# A nanobody against secondary thiamine-phosphate synthase enzyme

## The target and its site

The target was a protein annotated as a secondary thiamine-phosphate synthase enzyme. The site lay near its N-terminus, where a strand runs into a proline-rich loop, followed by another strand and a helix.

Target sequence: MSWFQKPFTLPPHSRGSYLITDTILSSLPEIKSYKIGLLHLFIQHTSCGLSLNENWDEDVRQDMSDALDRIVPRKQGLYRHDCEGPDDMPAHVKSALVGASVTVPICEGRVGLGTWQGIWYLEFRDRVHERKVVATIQGERYEK

Starting nanobody: EVQLVESGGGLVQAGGSLRLSCVASGIDYDLLPAAWYRQPPGNERDWVATITPDNIDYADSVKGRFTVSRDNAKNTLYLQMNSLEPEDTATYYCWDSVESIWGQGTLVTVSS

Modelled complex:
């Protein structure tokens, strides 16, 4: 059983929901060394999120962002925490709802996602951020 | 050693076009997440565009005018800038998310 851990930075994205499966794979060639294991992704921020969701239709991602905005609206006076702009407290709420981590299996050097399943990054803030992610792999490596 | 080298900057009149290049060297990498930033004279560095294996995204101020692309065979990132305005005057930098490194920059000056 071996452990691997690598921090990396996601490039800036405007506010929205994004597939990042191929970005993760390109940033973590080390996945290919594992016969079987778990990949854990942890985003070190409180105003964005990680999820596992549908990878086929861009409308699903747009609809998700729009739906979260309806559930957690921006309104002046609605939140006590308001010194960092109108998008800040809503982003914290959406971050808590979505979560900061995902775990996916590794099978024969590949992530074991379903055919229609991808890794999502959700950016809730208007101002762009360079979001830091910690990837951790635990598993059994191929020999030598 | 990983290095990013920007080129293609220069003086151009408003309404004109330029194509910037960023050549990556020093590592064997494919489809790396990357971004363009710019720093106007006397101001902070601003995000311009992002390209990843999954996504392309632009700052609102450049949407419809700028296009990011890349040629993985040449390890080169491009920024095509059309309909340039004096407000686009800046030093343009490419940024690599894997190594979190910057190039030295290429100056673009847009005259009225």
């Amino acid at each position: 059983m071996s452990w691997f851990q690598k921090p990396f930075t996601l490039p800036p994205h405007s506010r929205g929901s994004y597939l990042i499966t191929d970005t993760i794979l390109s940033s973590l060639p080390e996945i290919k060394s594992y016969k079987i294991g778990l990949l854990h992704l942890f985003i070190q921020h409180t105003s964005c999120g990680l999820s596992l969701n549908e990878n086929w239709d861009e409308d699903v991602r747009q609809d998700m962002s729009d739906a979260l905005d309806r559930i957690v609206p921006r309104k002046q006076g609605l939140y006590r925490h308001d010194c960092e702009g109108p998008d800040d407290m809503p982003a914290h709420v959406k971050s808590a709802l979505v979560g900061a981590s995902v775990t996916v299996p590794i099978c024969e050097g590949r992530v074991g996602l379903g055919t229609w399943q991808g890794i999502w990054y959700l950016e809730f803030r208007d101002r762009v951020h360079e979001r830091k992610v910690v990837a951790t792999i635990q598993g059994e490596r191929y020999e030598k | 050693e990983v290095q990013l080298v920007e080129s293609g900057g220069g003086l151009v009149q408003a309404g004109g076009s330029l194509r910037l290049s960023c050549v990556a060297s020093g590592i064997d990498y494919d489809l790396l997440p990357a971004a363009w930033y710019r720093q106007p004279p006397g101001n902070e560095r601003d995000w311009v565009a992002t390209i990843t294996p999954d996504n392309i995204d632009y700052a609102d101020s450049v949407k419809g005018r700028f296009t990011v692309s890349r040629d993985n065979a040449k390890n080169t990132l491009y920024l095509q800038m059309n309909s340039l305005e004096p407000e686009d005057t800046a030093t343009y930098y490419c940024w690599d998310s894997v190594e979190s490194i910057w190039g030295q920059g290429t100056l673009v000056t847009v005259s009225s």

Residues are numbered sequentially along each chain, not by an antibody scheme. All structures and binding changes here were predicted by computation, and none was observed experimentally.

At the start, binder Pro33, Tyr37, Trp47, Thr50 and Trp95 gathered around target Pro11 and Pro12. CDR2 also reached the target's Ser14, Tyr18 and the helix bearing Asp22 and Thr23. Each variant carried one substitution and was compared with the working design, the best up to that point.

## CDR2 along the loop and helix

Where Asp54 was changed to Tyr in CDR2, the binder's predicted affinity fell sharply. The aspartate had packed against target Leu19, Ile20 and Asp22, hydrogen bonding to the backbone of Asp22 and Thr23 and to the Thr23 side chain. Tyrosine bonded to the Asp22 side chain but gave up the original bonds. The exposed backbone NH groups at the start of a helix suit a carboxylate, which may have outweighed repulsion from Asp22.

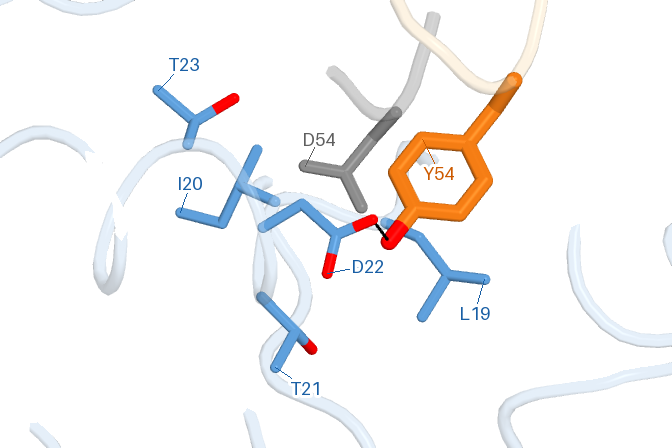
Binder Asp54 to Tyr beside target Leu19 through Thr23, with the old side chain gray, the new one orange and target residues blue. Only one of the repeated predictions is pictured each time, with dashes for its possible hydrogen bonds; only those that persist from model to model count as bonds in the text.

Of the working design and the Asp57 to Ser variant, the better predicted binder was the working design. Asp57, in CDR2, had hydrogen bonded to target Tyr18 and to both the backbone and side chain of Ser14. Serine only grazed target His13 and was probably too short to bridge those partners.

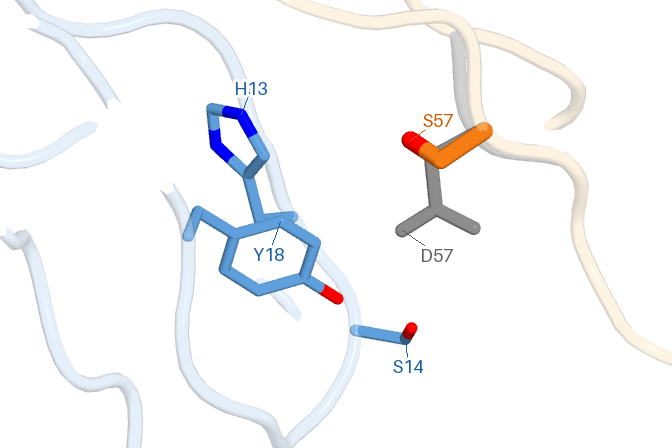
Binder Asp57 to Ser with target His13, Ser14 and Tyr18.

According to the prediction, the Thr50 to Val variant bound far worse than the working design. This CDR2 threonine had rested on target Pro11 and hydrogen bonded to the Pro12 backbone. Valine, similar in shape but without a hydroxyl, touched both prolines and lost the bond. Binder Thr52 and Asp57 also lost bonds, to target Thr23 and Tyr18 respectively, suggesting that Thr50 helped position the rest of CDR2.

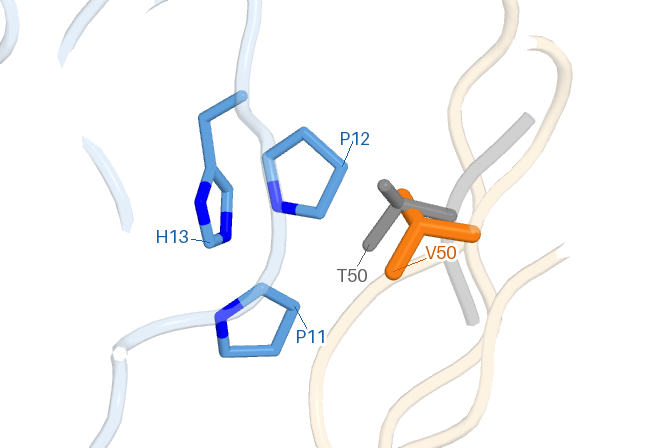
Binder Thr50 to Val with target Pro11, Pro12 and His13.

## CDR3 and the face of the helix

The thing to know about Ser97 to Val was that it greatly weakened the predicted interaction. This CDR3 serine had only brushed target Thr9 and Pro11. The variant could not be placed reliably on the target, so contacts offered no explanation, though a branched, nonpolar side chain may have fitted poorly beside the strand.

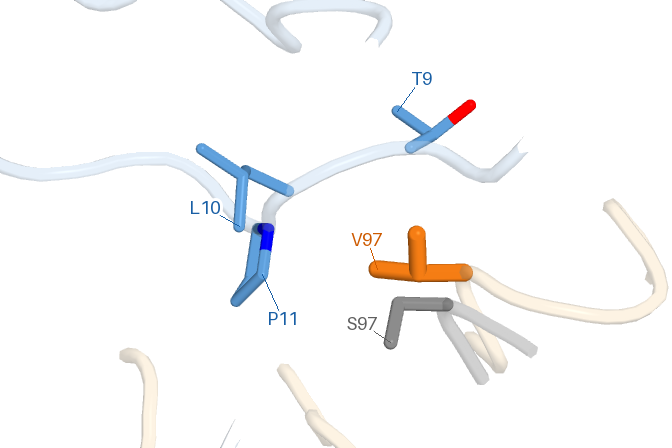
Binder Ser97 to Val, laid onto the earlier design's pose, with target Thr9, Leu10 and Pro11.

The model indicated that Asp54 to Val severely weakened the interface. Here too the binding geometry was uncertain. Valine's side chain cannot form the hydrogen bonds that aspartate had made to the target helix, a plausible cause of the loss.

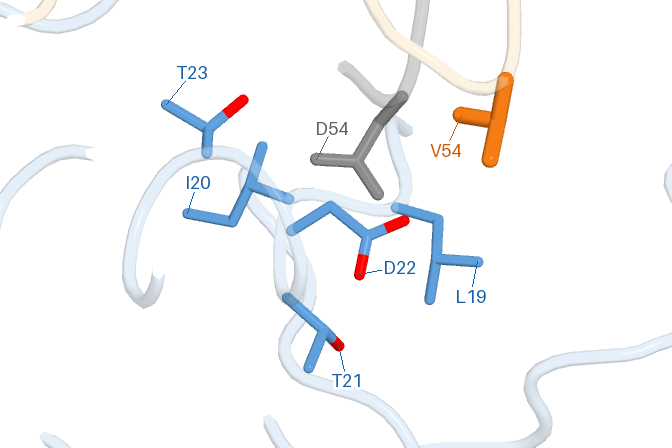
Binder Asp54 to Val with target Leu19 through Thr23.

Where Pro33 was changed to Tyr in CDR1, predicted affinity dropped steeply. Proline had sat against target Pro11, whereas tyrosine reached to Asp22 and Thr23, packing on both and bonding to the Asp22 backbone. Binder Pro53 lost its hold on those same residues and Thr52 lost its bond to target Thr23, so the large ring appeared to crowd CDR2 away.

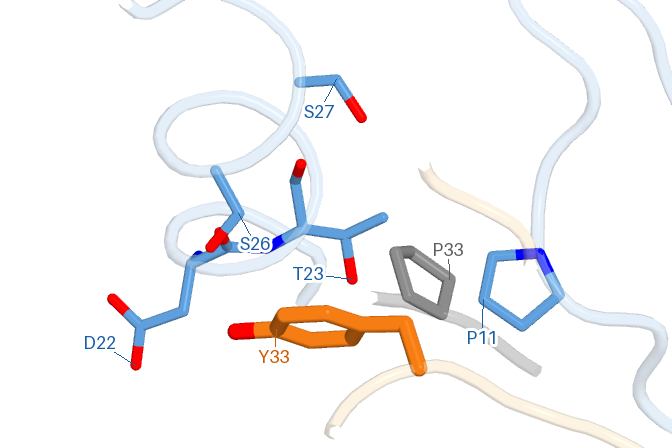
Binder Pro33 to Tyr with target Pro11, Asp22, Thr23, Ser26 and Ser27.

Between the working design and the Glu99 to Asn variant, the better predicted binder was the variant, which became the new working design. Neither side chain at this CDR3 position made lasting contact with the target, but its neighbors shifted. Binder Ser97 packed on target Thr9 and bonded to its backbone, Val98 met target Ser27, and Trp95 left target Pro11. The benefit was probably indirect, through the shape of the loop or the removal of a negative charge.

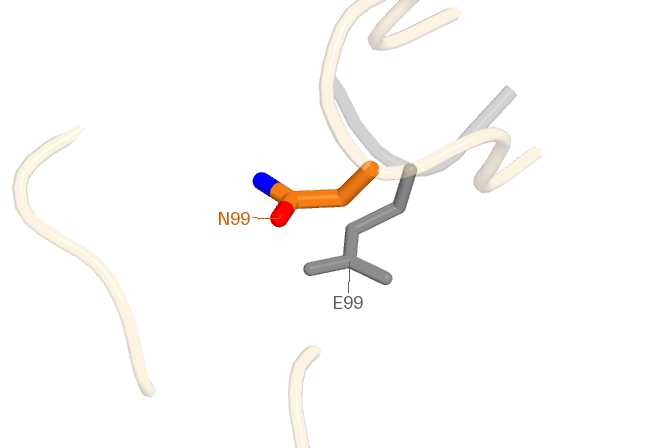
Binder Glu99 to Asn, with no target residue close enough to be drawn.

## Around target His13 and Thr23

The Thr52 to Asp variant was predicted to bind worse than the working design. In CDR2, threonine had hydrogen bonded to target Thr23. Aspartate kept that bond, added one to His13 and packed on Pro11, so the contacts did not explain the loss. Burying another carboxylate close to binder Asp54 may have cost more than it returned.

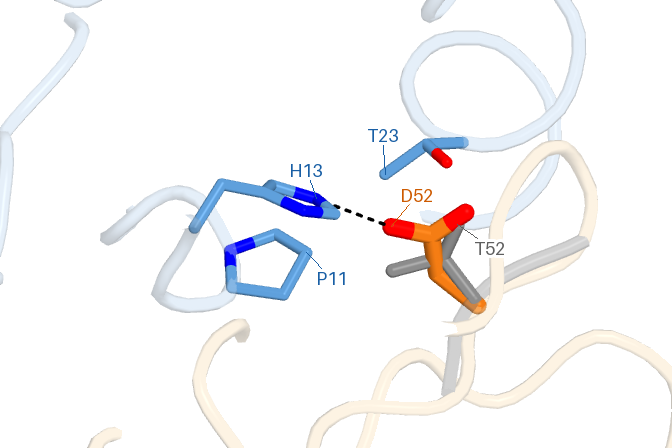
Binder Thr52 to Asp with target Pro11, His13 and Thr23.

Asn55 to Gln weakened the predicted interaction. Both amides at this CDR2 position lay against target His13 and Tyr18 and bonded to the Leu19 backbone. The unchanged contacts gave no reason, although the longer glutamine may have paid more in lost flexibility to reach the same partners.

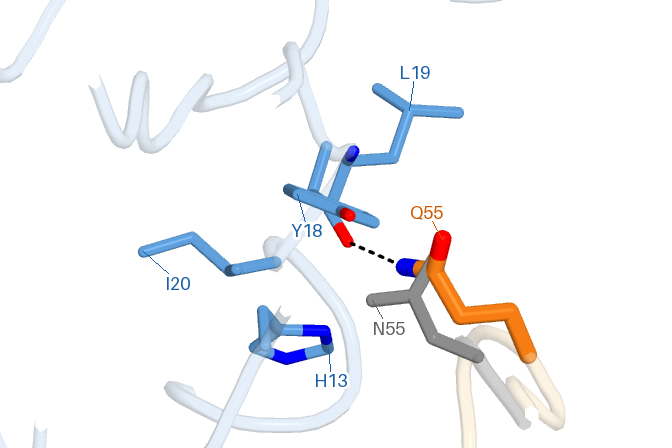
Binder Asn55 to Gln with target His13, Tyr18, Leu19 and Ile20.

In the model, Pro33 to Asn strengthened the interface, and it was carried forward alongside Asn99. Proline had by then been packing on target Pro11 and Thr23. Asparagine stayed on Pro11 and hydrogen bonded to Thr23 and Ser26, its compact amide apparently suiting the helix hydroxyls without the bulk of tyrosine. Elsewhere, binder Asn55 gained a bond to target His13, Ser97 gained one to the Leu10 backbone, and Val98 paired backbone to backbone with Thr9. These may have contributed, despite some lost packing by binder Pro53 and Trp95.

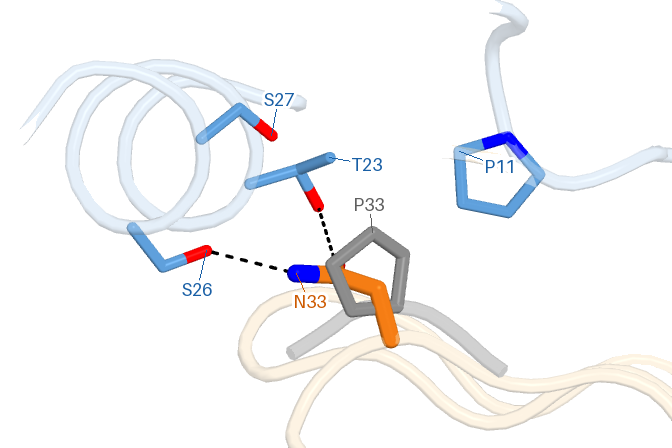
Binder Pro33 to Asn with target Pro11, Thr23, Ser26 and Ser27.

## The strand edge, the prolines and the helix start

Where Ser97 was changed to Asn, predicted affinity slipped. Serine had been bonding to the backbone of target Thr9 and Leu10. Asparagine kept the Thr9 bond but traded the other for a bond to Ser27 and packing on Pro11, while binder Tyr37 lost its bond to target Glu130. Together with the valine result, this suggested that the position needed a very small side chain.

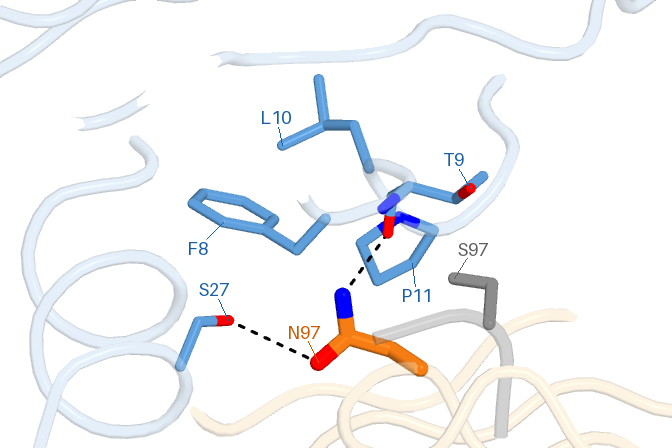
Binder Ser97 to Asn with target Phe8 through Pro11 and Ser27.

Of the working design and the Asp54 to Ile variant, the working design was the better predicted binder by a wide margin. Isoleucine still touched target Leu19 and Asp22 but made no hydrogen bonds to the helix, and binder Asn55 came away from target His13. Hydrophobic packing seemed a poor replacement for the polar network.

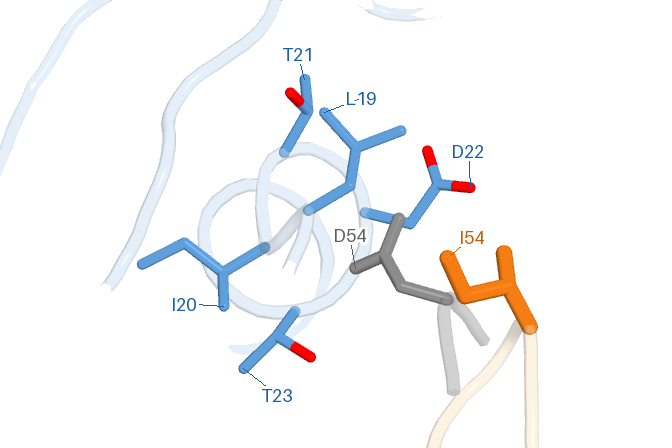
Binder Asp54 to Ile with target Leu19 through Thr23.

According to the prediction, the Ala35 to Gly variant bound much worse than the working design. The methyl group of this CDR1 alanine had packed on target Pro12, and glycine made no stable contact. Binder Trp95 moved onto both target prolines, but the bonds from Asn33, Tyr37 and Asn55 to target Thr23, Glu130 and His13 disappeared. A small cavity or a looser backbone may have unsettled the fit.

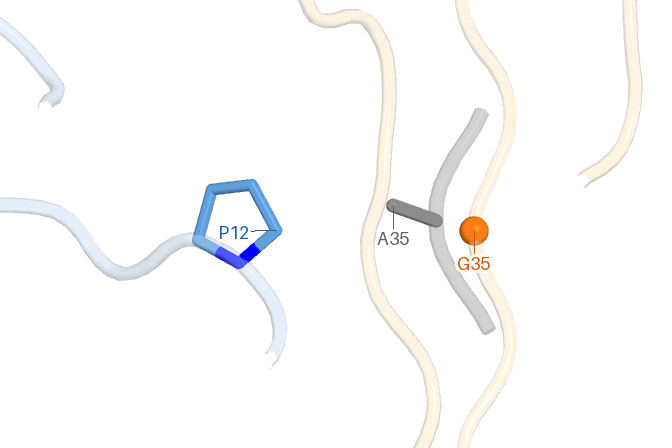
Binder Ala35 to Gly with target Pro12.

The main point about Thr50 to Asn was that it greatly weakened the predicted interaction. Asparagine preserved the bond to the target Pro12 backbone and added packing on Pro11. However, binder Ala35 lost target Pro12, and Asn33 lost Pro11 and its bond to Thr23. Since valine had offered the shape without the bond, and asparagine the bond without the shape, the position probably needed both.

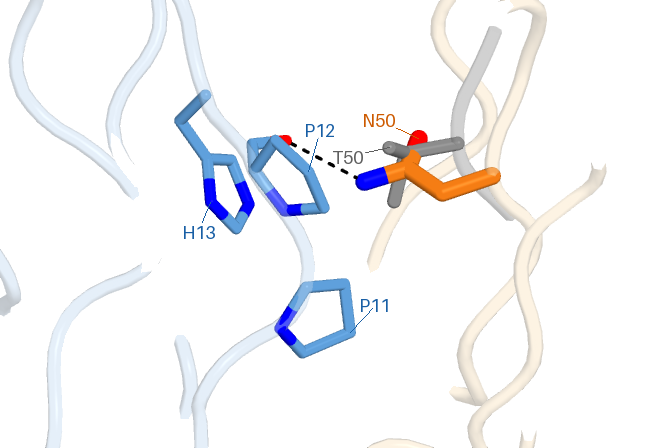
Binder Thr50 to Asn with target Pro11, Pro12 and His13.

The model indicated that Asp54 to Thr weakened the interface. Threonine merely packed on target Asp22, giving up the helix hydrogen bonds and the contacts with Leu19 and Ile20. The predicted loss was milder than with tyrosine, valine or isoleucine, perhaps because a small polar group was easier to accommodate.

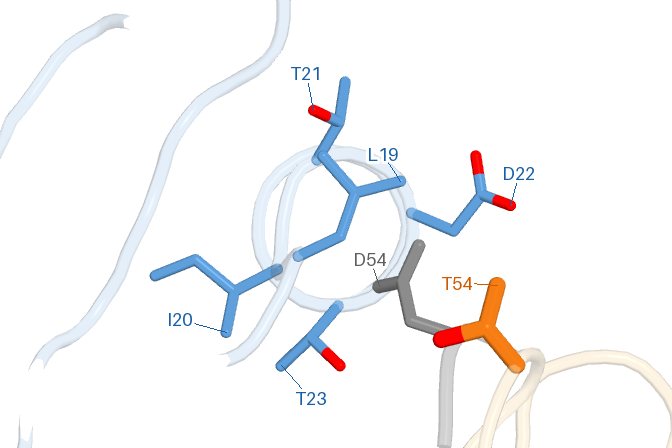
Binder Asp54 to Thr with target Leu19 through Thr23.

Where Pro53 was changed to Lys in CDR2, predicted affinity fell a long way. Both residues packed on target Asp22, and lysine formed no salt bridge with it. Binder Asn33 lost target Pro11, while Tyr37 and Asn55 lost their bonds to target Glu130 and His13. Proline's rigidity may have been holding the CDR2 turn in shape.

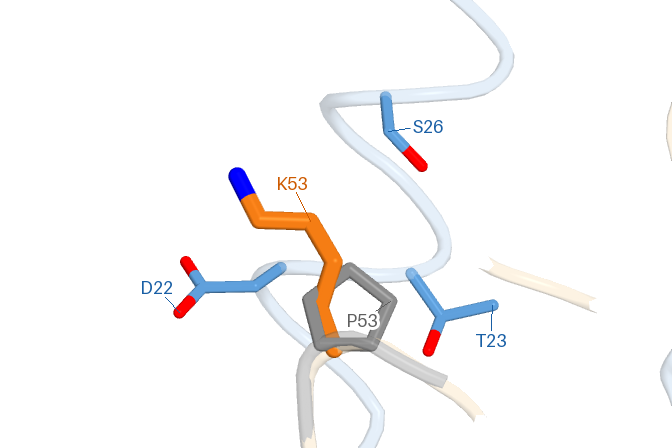
Binder Pro53 to Lys with target Asp22, Thr23 and Ser26.

Between the working design and the Asn33 to Lys variant, the prediction strongly favored the working design. Lysine kept the contact with target Pro11 and the bond to Ser26, but bonded to Ser27 in place of Thr23. Binder Ser97 lost its bond to the target Leu10 backbone, and Val98 left Phe8. Like tyrosine, lysine was probably too large to fit without disturbing a neighboring loop.

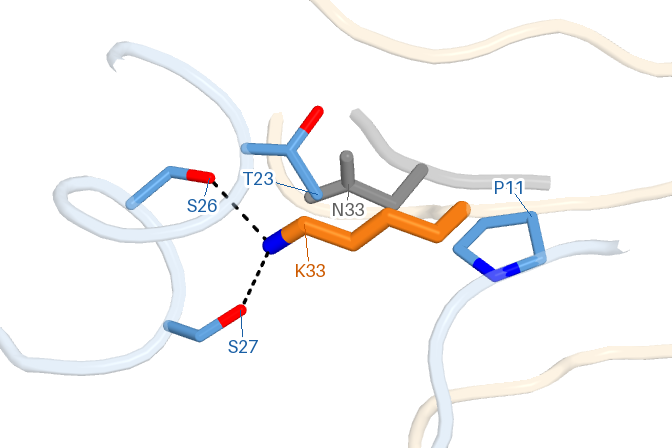
Binder Asn33 to Lys with target Pro11, Thr23, Ser26 and Ser27.

## The resulting complex

The best design overall combined Glu99 to Asn with Pro33 to Asn. It was predicted to bind far better than the starting nanobody, with a confidently modelled interface.

Final sequence: EVQLVESGGGLVQAGGSLRLSCVASGIDYDLLNAAWYRQPPGNERDWVATITPDNIDYADSVKGRFTVSRDNAKNTLYLQMNSLEPEDTATYYCWDSVNSIWGQGTLVTVSS

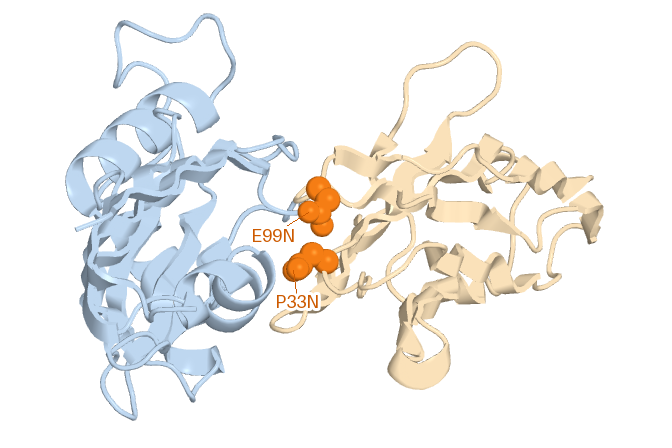
The whole final complex, with the target pale blue, the binder pale orange and the side chains that differ from the start as orange spheres.

## What this target wants from a binder

The predictions favored a close fit around target Pro11 and Pro12, with Ala at binder position 35 and Thr at 50. Binder Tyr37 and Trp47 also packed there but were never varied.

At the target helix, they favored Asp54 for backbone hydrogen bonds despite the nearby Asp22, supported by Thr52 and a rigid Pro53, with a compact Asn33 reaching target Thr23 and Ser26. Binder Asn55 and Asp57 supplied polar groups of suitable length for the stretch from target His13 to Leu19. In CDR3, a small Ser97 suited the backbone of target Thr9 and Leu10, and Asn was preferred to Glu at 99 without touching the target.

The predictions disfavored bulky or long side chains at 33, nonpolar ones at 50, 54 and 97, an acid at 52, lysine at 53 and glycine at 35. New contacts were a poor guide on their own, since several variants gained them while neighboring residues lost theirs.